Interviewer: The target is a helix-turn-helix domain-containing protein from Paenibacillus: MPKRQKILLVEDLPDVCSPQICADFLGVSRNRIYELCQLSPEVNGIPSYTIGGSRKIDKSDLLLWKEAQRRFALQKFELAR

The starting binder is a nanobody: EVKLVESGGGLVQPGGSLRLSCAASGSKFPPYVMGWYRQTPGKQRDLVADIRLGGSTNYGDSVKGRFTISRDNTKNTVYLQMNSLKPEDTAVYYCYGWIPYTDVYWGQGTQVTVSS

Modelled complex:
Amino acid sequence: MPKRQKILLVEDLPDVCSPQICADFLGVSRNRIYELCQLSPEVNGIPSYTIGGSRKIDKSDLLLWKEAQRRFALQKFELAR
Amino acid sequence: EVKLVESGGGLVQPGGSLRLSCAASGSKFPPYVMGWYRQTPGKQRDLVADIRLGGSTNYGDSVKGRFTISRDNTKNTVYLQMNSLKPEDTAVYYCYGWIPYTDVYWGQGTQVTVSS
């Protein structure tokens, strides 16, 4: 029985993602994606919108959010000035 | 421009206590994360503790049970209560803050020295 294919590479992401696609790509639960979509950007939310009752996340917003997490995590290893 | 100002450092004997404060100014919103790292010369910064706007906390393993972090979002200030201090806690303590989609903000540091 074939299983749903996970998108793991940036180049394979559609320009407009579903919450499940974002969850697979980031390696988190779908519920976590919905929680992040309910938060505003200043409290670390992911920008999103709805079309016909379906939640959509633009690839560009997903990638910006991911990069912000990466930069935050890495800046903690800077040497003291 | 977010600015972070630490206070409360100093010299204390082993077993003693200190309370650090760090106030953030220049931000339209409270920083999502505030906390402290500490550093001894020649080493990377080590996490001491941080706290999120919602109140969830992280502690470094070496300070769990001895240090308590808290924040007052009305004053944009984070506090670190340091109890049962040991010589190994001697370091420069740097306040930091993070607003998503920005770089991390660091204070100038405050020296804590635990020595007889």
């Amino acid at each position: 029985m074939p299983k749903r294919q996970k998108i793991l590479l940036v180049e394979d992401l559609p320009d407009v993602c579903s919450p499940q696609i974002c969850a697979d790509f980031l390696g988190v639960s779908r519920n976590r994606i919905y929680e992040l979509c309910q938060l505003s950007p200043e409290v670390n939310g992911i920008p999103s919108y709805t079309i016909g009752g379906s939640r959509k996340i633009d690839k560009s917003d997903l990638l910006l959010w991911k990069e912000a997490q990466r930069r935050f995590a890495l800046q903690k290893f800077e040497l003291a000035r | 421009e977010v600015k972070l100002v630490e206070s409360g450092g100093g010299l204390v004997q082993p077993g003693g206590s200190l309370r650090l404060s760090c106030a953030a100014s220049g931000s339209k919103f409270p920083p999502y994360v505030m906390g402290w790292y500490r550093q001894t010369p020649g080493k990377q910064r080590d996490l001491v503790a941080d706290i999120r706007l919602g109140g969830s906390t992280n502690y470094g393993d070496s300070v769990k049970g001895r240090f308590t972090i808290s924040r007052d979002n009305t004053k944009n200030t984070v506090y670190l209560q340091m109890n049962s201090l040991k010589p190994e806690d001697t370091a420069v303590y740097y306040c930091y803050g993070w607003i998503p989609y920005t770089d991390v903000y660091w204070g100038q540091g405050t020296q804590v020295t635990v020595s007889s």

Where do they meet?

Designer: On a target helix running through Leu64 to Ala80, and a loop around Glu42 to Asn44. The binder's CDR1 meets the loop, its CDR3 spans loop and helix, and its framework covers the helix's far end. Numbering is sequential, not an antibody scheme. All structures and mutation effects here are computed predictions rather than measurements.

Interviewer: Is there any binding benefit from Phe29Arg with Pro100Lys in the binder?

Designer: None, the pair is a large predicted liability. Both original residues rest on target Glu42, and Pro100 also on target Asn44. Positive charges might seem to suit that glutamate, but the variant has no reliable pose, and neither mutation can be blamed alone.

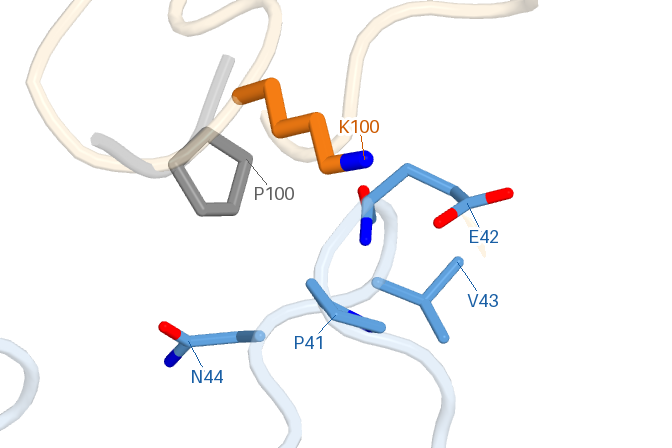
Pro100Lys laid onto the earlier pose near target Glu42 and Asn44, with the old side chain gray, the new orange and target residues blue. Here and below, any dashes link polar atoms that lie close in one sampled model; some don't hold up in repeat predictions, and the text doesn't count them.

Interviewer: How does Phe29Trp rank against the running best?

Designer: About level in predicted binding, so the starting design stays. Tryptophan lies against target Glu42 just as phenylalanine does. Binder Tyr94 picks up target Leu79, but neither that contact nor the larger ring brings a clear gain.

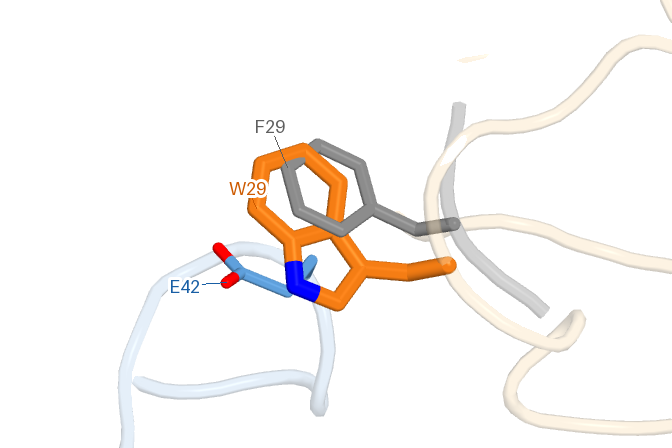
Phe29Trp beside target Glu42.

Interviewer: Does the variant with Pro100Trp and Asp103Tyr bind more or less avidly?

Designer: Far less avidly, by prediction. It replaces the compact proline against the target loop and the aspartate that pairs with target Arg71. Two bulky rings may be hard to accommodate, but the placement is too uncertain to tell.

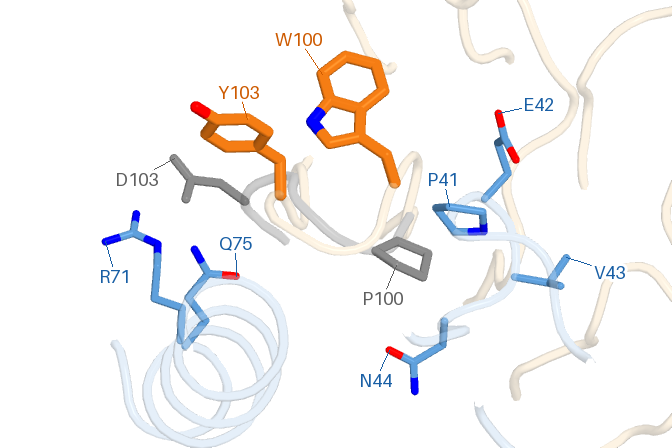
Pro100Trp and Asp103Tyr with target Glu42, Asn44, Arg71 and Gln75.

Interviewer: Does Asp103Tyr alone make the binder stickier?

Designer: No, it is predicted to be about equally sticky, and isn't kept. The salt bridge to target Arg71 goes, as do the hydrogen bonds to target Gln75 from this side chain and binder Val104's backbone. Those bonds seem dispensable here, which points to Pro100Trp, alone or in combination, as the previous variant's problem.

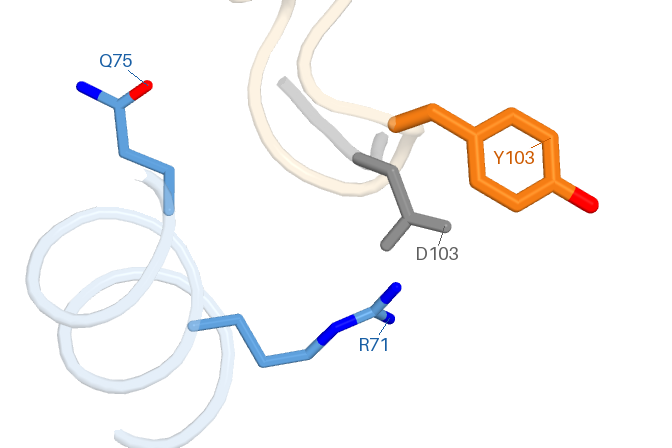
Asp103Tyr with target Arg71 and Gln75.

Interviewer: How do Asp103Asn and Val104Phe change binding?

Designer: They erode predicted binding, leaving no dependable pose. Asparagine removes the charge facing target Arg71, while phenylalanine enlarges a side chain seated on target Phe72 and Gln75. Since Asp103Tyr loses that charge harmlessly, crowding at 104 is plausible, though not isolated.

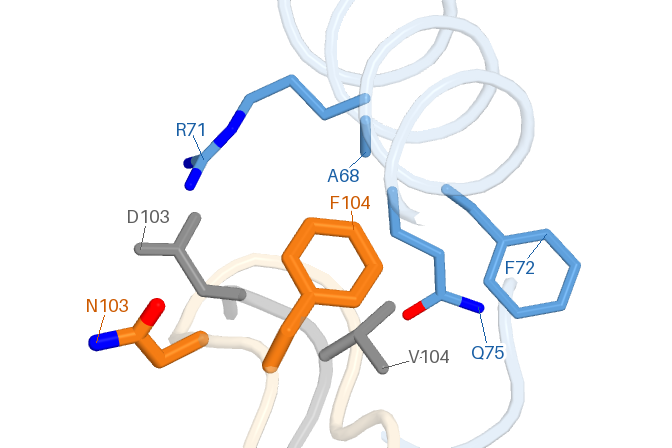
Val104Phe and Asp103Asn with target Arg71, Phe72 and Gln75.

Interviewer: Do Leu53Thr and Val104Ile make a better or a worse binder?

Designer: A better one in the prediction, and this becomes the running best. Binder position 53 only grazes target Val43 either way. Isoleucine keeps valine's contacts with target Phe72 and Gln75, including the backbone hydrogen bond, and also reaches Lys76. A slightly longer branched chain may fill the space better, although the credit belongs to the pair.

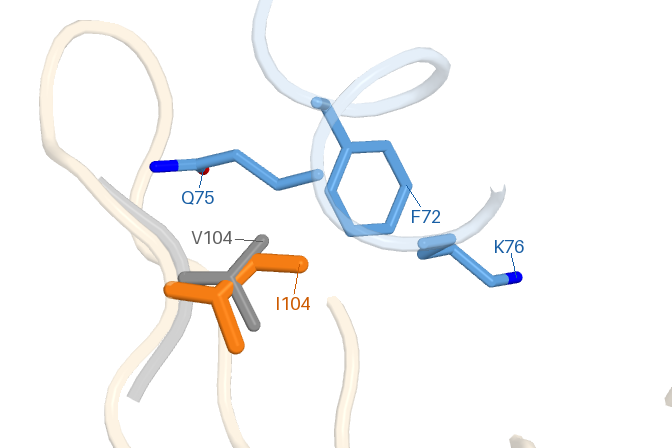
Val104Ile against target Phe72, Gln75 and Lys76.

Interviewer: Any benefit from Asp50Trp with Tyr96Ser?

Designer: None, they are a heavy predicted liability. Binder Tyr96 lies on target Phe72 and Lys76, and Asp50 just brushes that lysine. No convincing pose emerges. Serine probably gives up useful packing, while tryptophan puts bulk in place of a complementary charge.

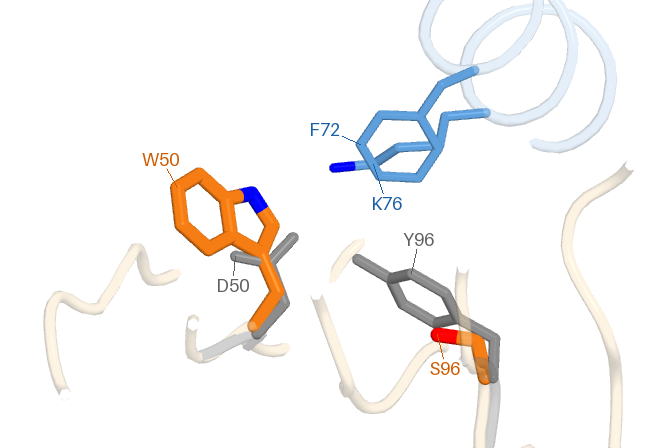
Tyr96Ser and Asp50Trp laid onto the earlier pose, with target Phe72 and Lys76.

Interviewer: Where does Trp98Ser with Tyr101Trp rank?

Designer: Far below the running best in predicted binding. Binder Trp98 bridges target Asn44, Ala68 and Phe72, while Tyr101 sits on target Leu64, Trp65 and Ala68. Removing one ring and enlarging the other may spoil both fits, but the new contacts are uncertain.

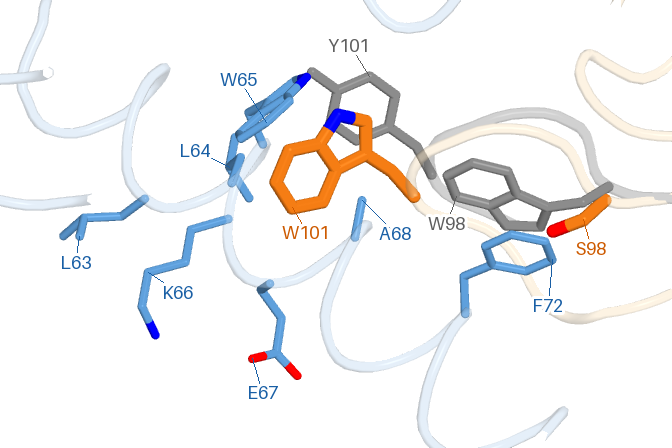
Tyr101Trp and Trp98Ser laid onto the earlier pose, with target Leu64, Trp65, Ala68 and Phe72.

Interviewer: Does the Tyr101Val variant bind more or less avidly?

Designer: Far less avidly, the prediction says, with no trustworthy pose. This single mutation shows that position 101 matters. Valine is hydrophobic but probably too short to cover target Leu64, Trp65 and Ala68 as tyrosine does, and it also lacks the hydroxyl.

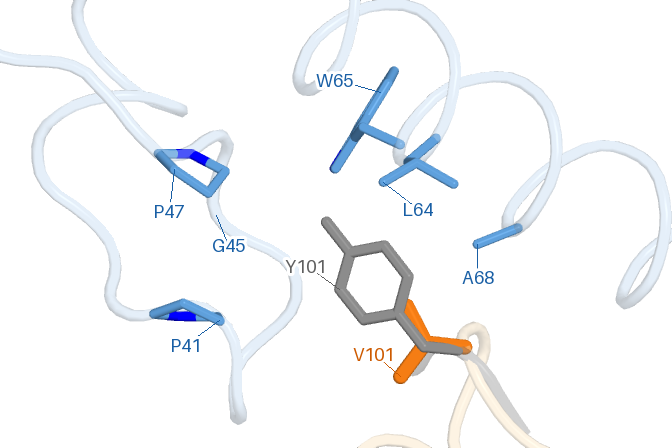
Tyr101Val laid onto the earlier pose, with target Leu64, Trp65 and Ala68.

Interviewer: Do Tyr96Glu and Tyr101Phe make it stickier?

Designer: No, much less sticky as modelled, and without a settled pose. Glutamate could in principle pair with target Lys76, but it sacrifices the ring against target Phe72. Phenylalanine removes only the hydroxyl at 101. Either loss could matter.

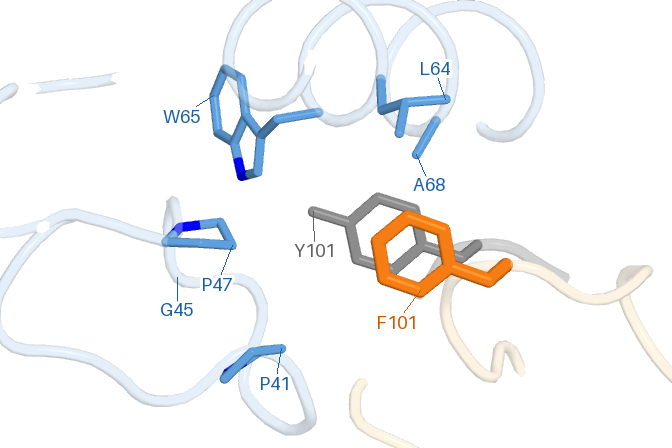
Tyr101Phe laid onto the earlier pose, with target Pro41, Leu64, Trp65 and Ala68.

Interviewer: What do Tyr32Phe and Tyr96Trp do to binding?

Designer: They boost predicted binding, and both join the running best. Binder Phe32 keeps tyrosine's contacts with target Val43 and Asn44. Trp96 retains target Phe72 and Lys76 and adds Leu79. Nearby, binder Tyr37 shifts from that lysine to that leucine, and binder Leu47 gains both. Broader hydrophobic cover of the helix is a likely reason, though neither mutation is tried alone.

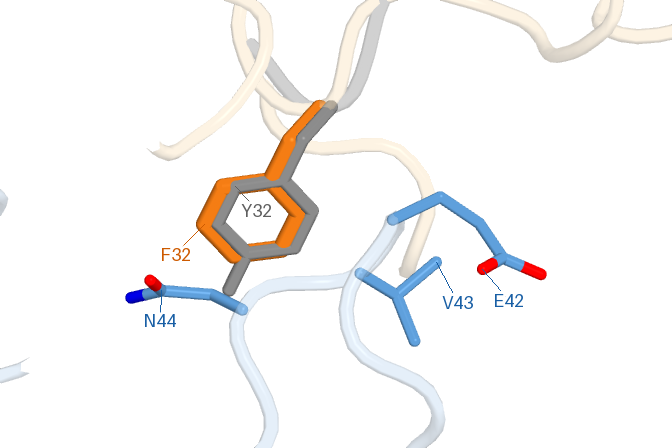
Tyr32Phe beside target Glu42, Val43 and Asn44.

Interviewer: Is the binder better or worse with Tyr101Phe and Asp103Ile?

Designer: Far worse, by prediction. Phe101 still meets target Leu64, Trp65 and Ala68, while Ile103 loses the salt bridge to target Arg71 and hardly reaches Gln75. Asp103Tyr tolerates similar losses in the starting design, so the missing hydroxyl at 101 may matter, but the contacts don't show why.

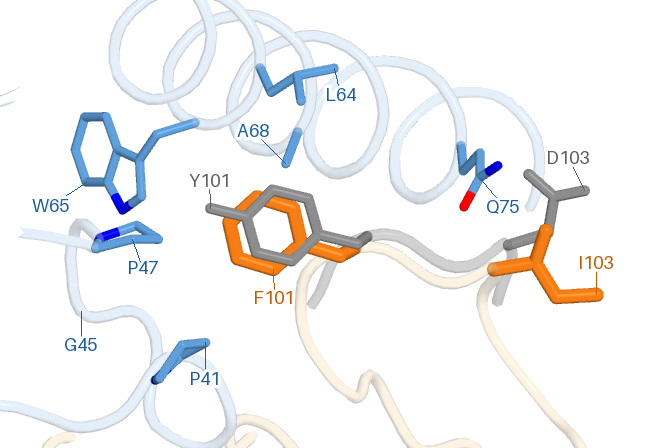
Tyr101Phe and Asp103Ile with target Leu64, Trp65, Ala68 and Gln75.

Interviewer: Does binding benefit from Phe29Leu with Trp98Tyr?

Designer: No, they are a major predicted liability, and the binder can't be placed reliably. Both side chains shrink, one beside target Glu42 and the other across target Asn44, Ala68 and Phe72. Tyrosine may be unable to span loop and helix as tryptophan does.

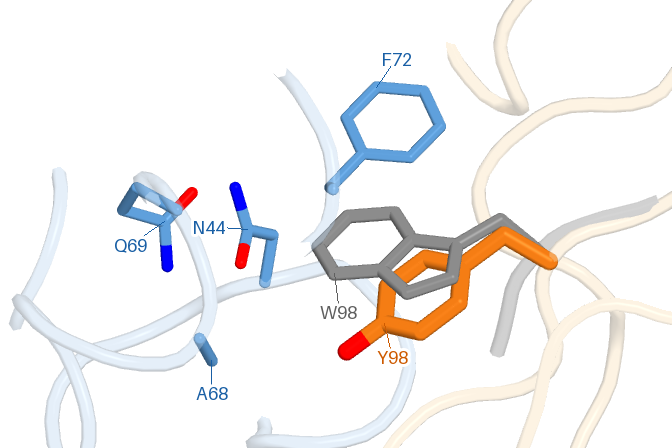
Trp98Tyr laid onto the earlier pose, with target Asn44, Ala68 and Phe72.

Interviewer: How should Phe29Leu with Pro100Val be ranked?

Designer: Roughly level in predicted binding, so the running best stays. Leu29 only skims target Glu42, and Val100 keeps target Asn44 but loses Glu42. Binder Thr53 gains target Val43, while binder Trp98 loses target Asn44. Packing on Glu42 thus seems optional, and tolerance of Leu29 here implicates Trp98Tyr in the previous variant.

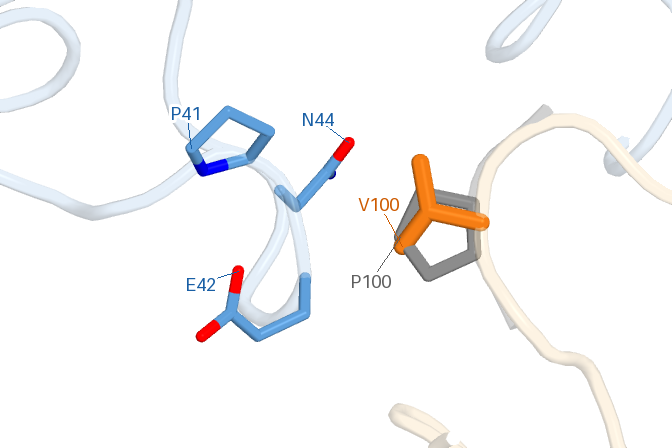
Pro100Val with target Pro41, Glu42 and Asn44.

Interviewer: Does the Arg52Asp variant bind more or less avidly?

Designer: More avidly, as predicted, and it becomes the running best. Binder Arg52 holds a positive charge close to target Lys76, which is also positive. Aspartate makes no steady target contact, so the gain probably comes from relieving repulsion. A residue can influence an interface through charge without touching it.

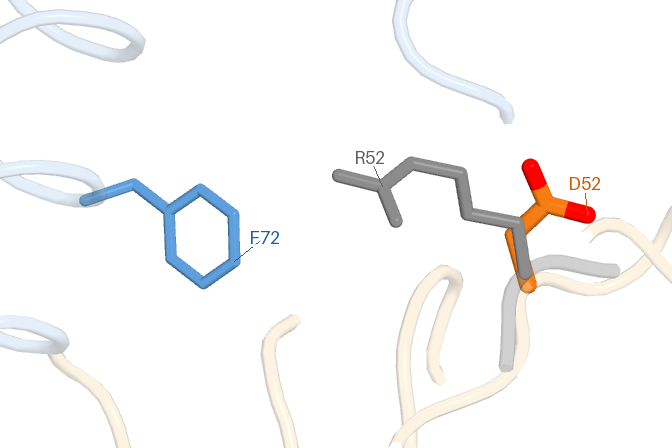
Arg52Asp with target Phe72.

Interviewer: Is it stickier with Asp50Thr and Tyr101Trp?

Designer: No, it is expected to be far less sticky. In the running best, binder Asp50 forms a salt bridge with target Lys76, which threonine cannot do. Tryptophan also changes the ring against target Leu64, Trp65 and Ala68. The pose is uncertain, and the two effects can't be separated.

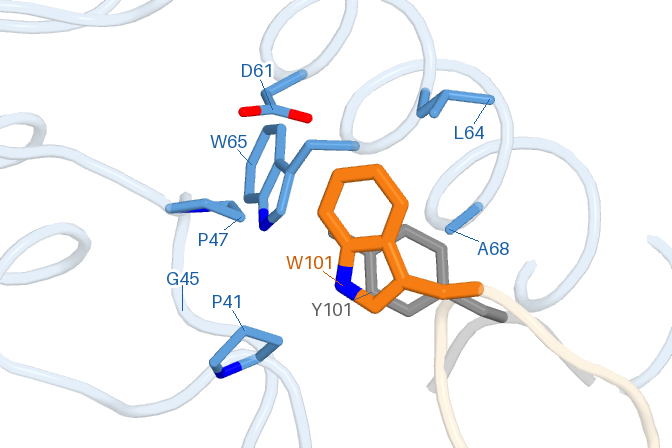
Tyr101Trp with target Asp61, Leu64, Trp65 and Ala68.

Interviewer: How is binding changed by Pro100Tyr with Tyr101Asn?

Designer: Predicted binding erodes sharply, and no clear pose remains. A large ring replaces proline against target Glu42 and Asn44, while a small polar amide replaces tyrosine on the hydrophobic patch at target Leu64 and Trp65. An aromatic at 100 apparently cannot stand in for one at 101.

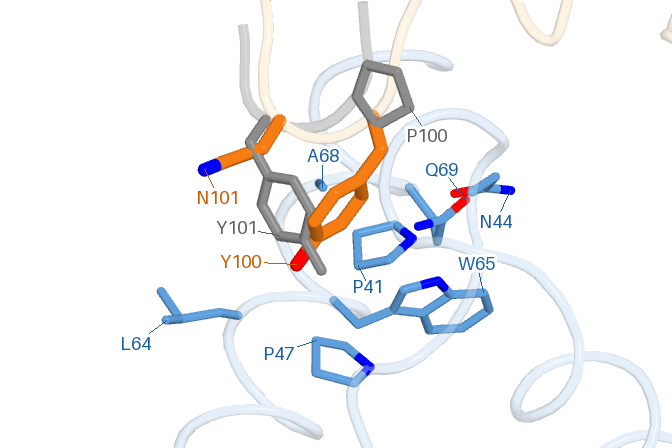
Pro100Tyr and Tyr101Asn with target Asn44, Leu64, Trp65 and Ala68.

Interviewer: Do Tyr101Trp and Asp103Gln give a better or a worse binder?

Designer: A far worse one, as modelled. Trp101 keeps target Leu64 and Trp65 and reaches Pro41, but both it and binder Trp98 lose target Ala68. Gln103 drops the salt bridge to target Arg71 and scarcely meets Gln75. The larger ring may ease CDR3 off the helix, though glutamine could contribute.

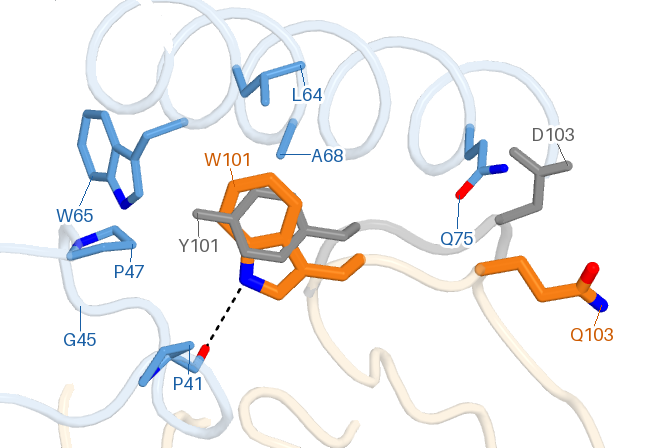
Tyr101Trp and Asp103Gln with target Pro41, Leu64, Trp65, Ala68 and Gln75.

Interviewer: Any binding benefit from Asp50Ala with Ile104Tyr?

Designer: None, they are a severe predicted liability, with no credible pose. Alanine cannot keep the salt bridge to target Lys76. Tyrosine may be too large where isoleucine fits among target Phe72, Gln75, Lys76 and Leu79, echoing the variant containing Val104Phe.

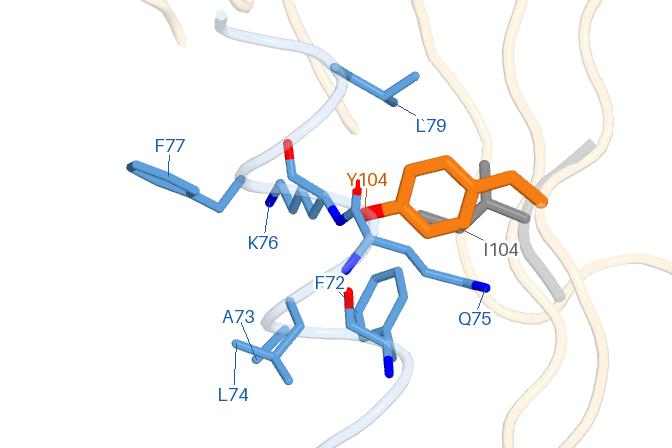
Ile104Tyr laid onto the earlier pose, with target Phe72, Gln75, Lys76 and Leu79.

Interviewer: Which design is best overall?

Designer: The one carrying Tyr32Phe, Arg52Asp, Leu53Thr, Tyr96Trp and Val104Ile. Its predicted binding is far better than the starting design's, and its modelled interface is moderately confident. Its sequence is: EVKLVESGGGLVQPGGSLRLSCAASGSKFPPFVMGWYRQTPGKQRDLVADIDTGGSTNYGDSVKGRFTISRDNTKNTVYLQMNSLKPEDTAVYYCWGWIPYTDIYWGQGTQVTVSS

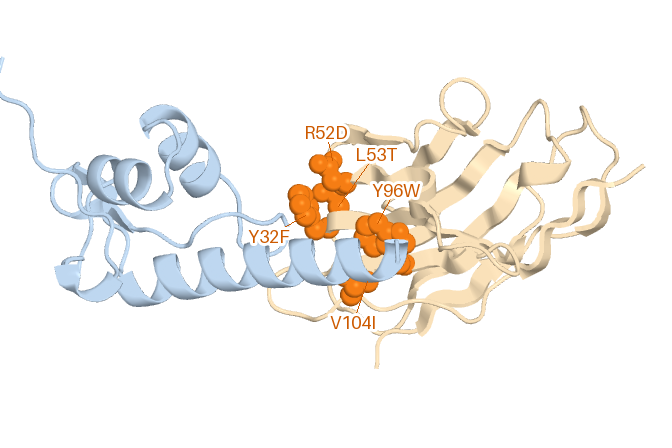
The whole final complex, with the target pale blue, the binder pale orange and side chains that differ from the start as orange spheres.

Interviewer: What does this target want from a binder?

Designer: The predictions favor aromatic and hydrophobic cover along its helix. That means binder Tyr101 on target Leu64, Trp65 and Ala68, binder Trp98 between target Asn44 and Phe72, and binder Trp96 and Ile104 around target Phe72, Lys76 and Leu79. Every variant that replaces Tyr101 or Trp98 fares far worse, though only Tyr101Val is isolated.

They also favor acidic surroundings for target Lys76, with binder Asp50 as its partner and aspartate rather than arginine at 52. Against the target loop, they suit phenylalanine at 32 and a compact residue, proline or valine, at 100. Binder positions 29 and 103 tolerate some change. On evidence mostly from paired mutations, they argue against bulky residues at 100, aromatic rings at 104, small or acidic replacements at 96, and losing the charge at 50.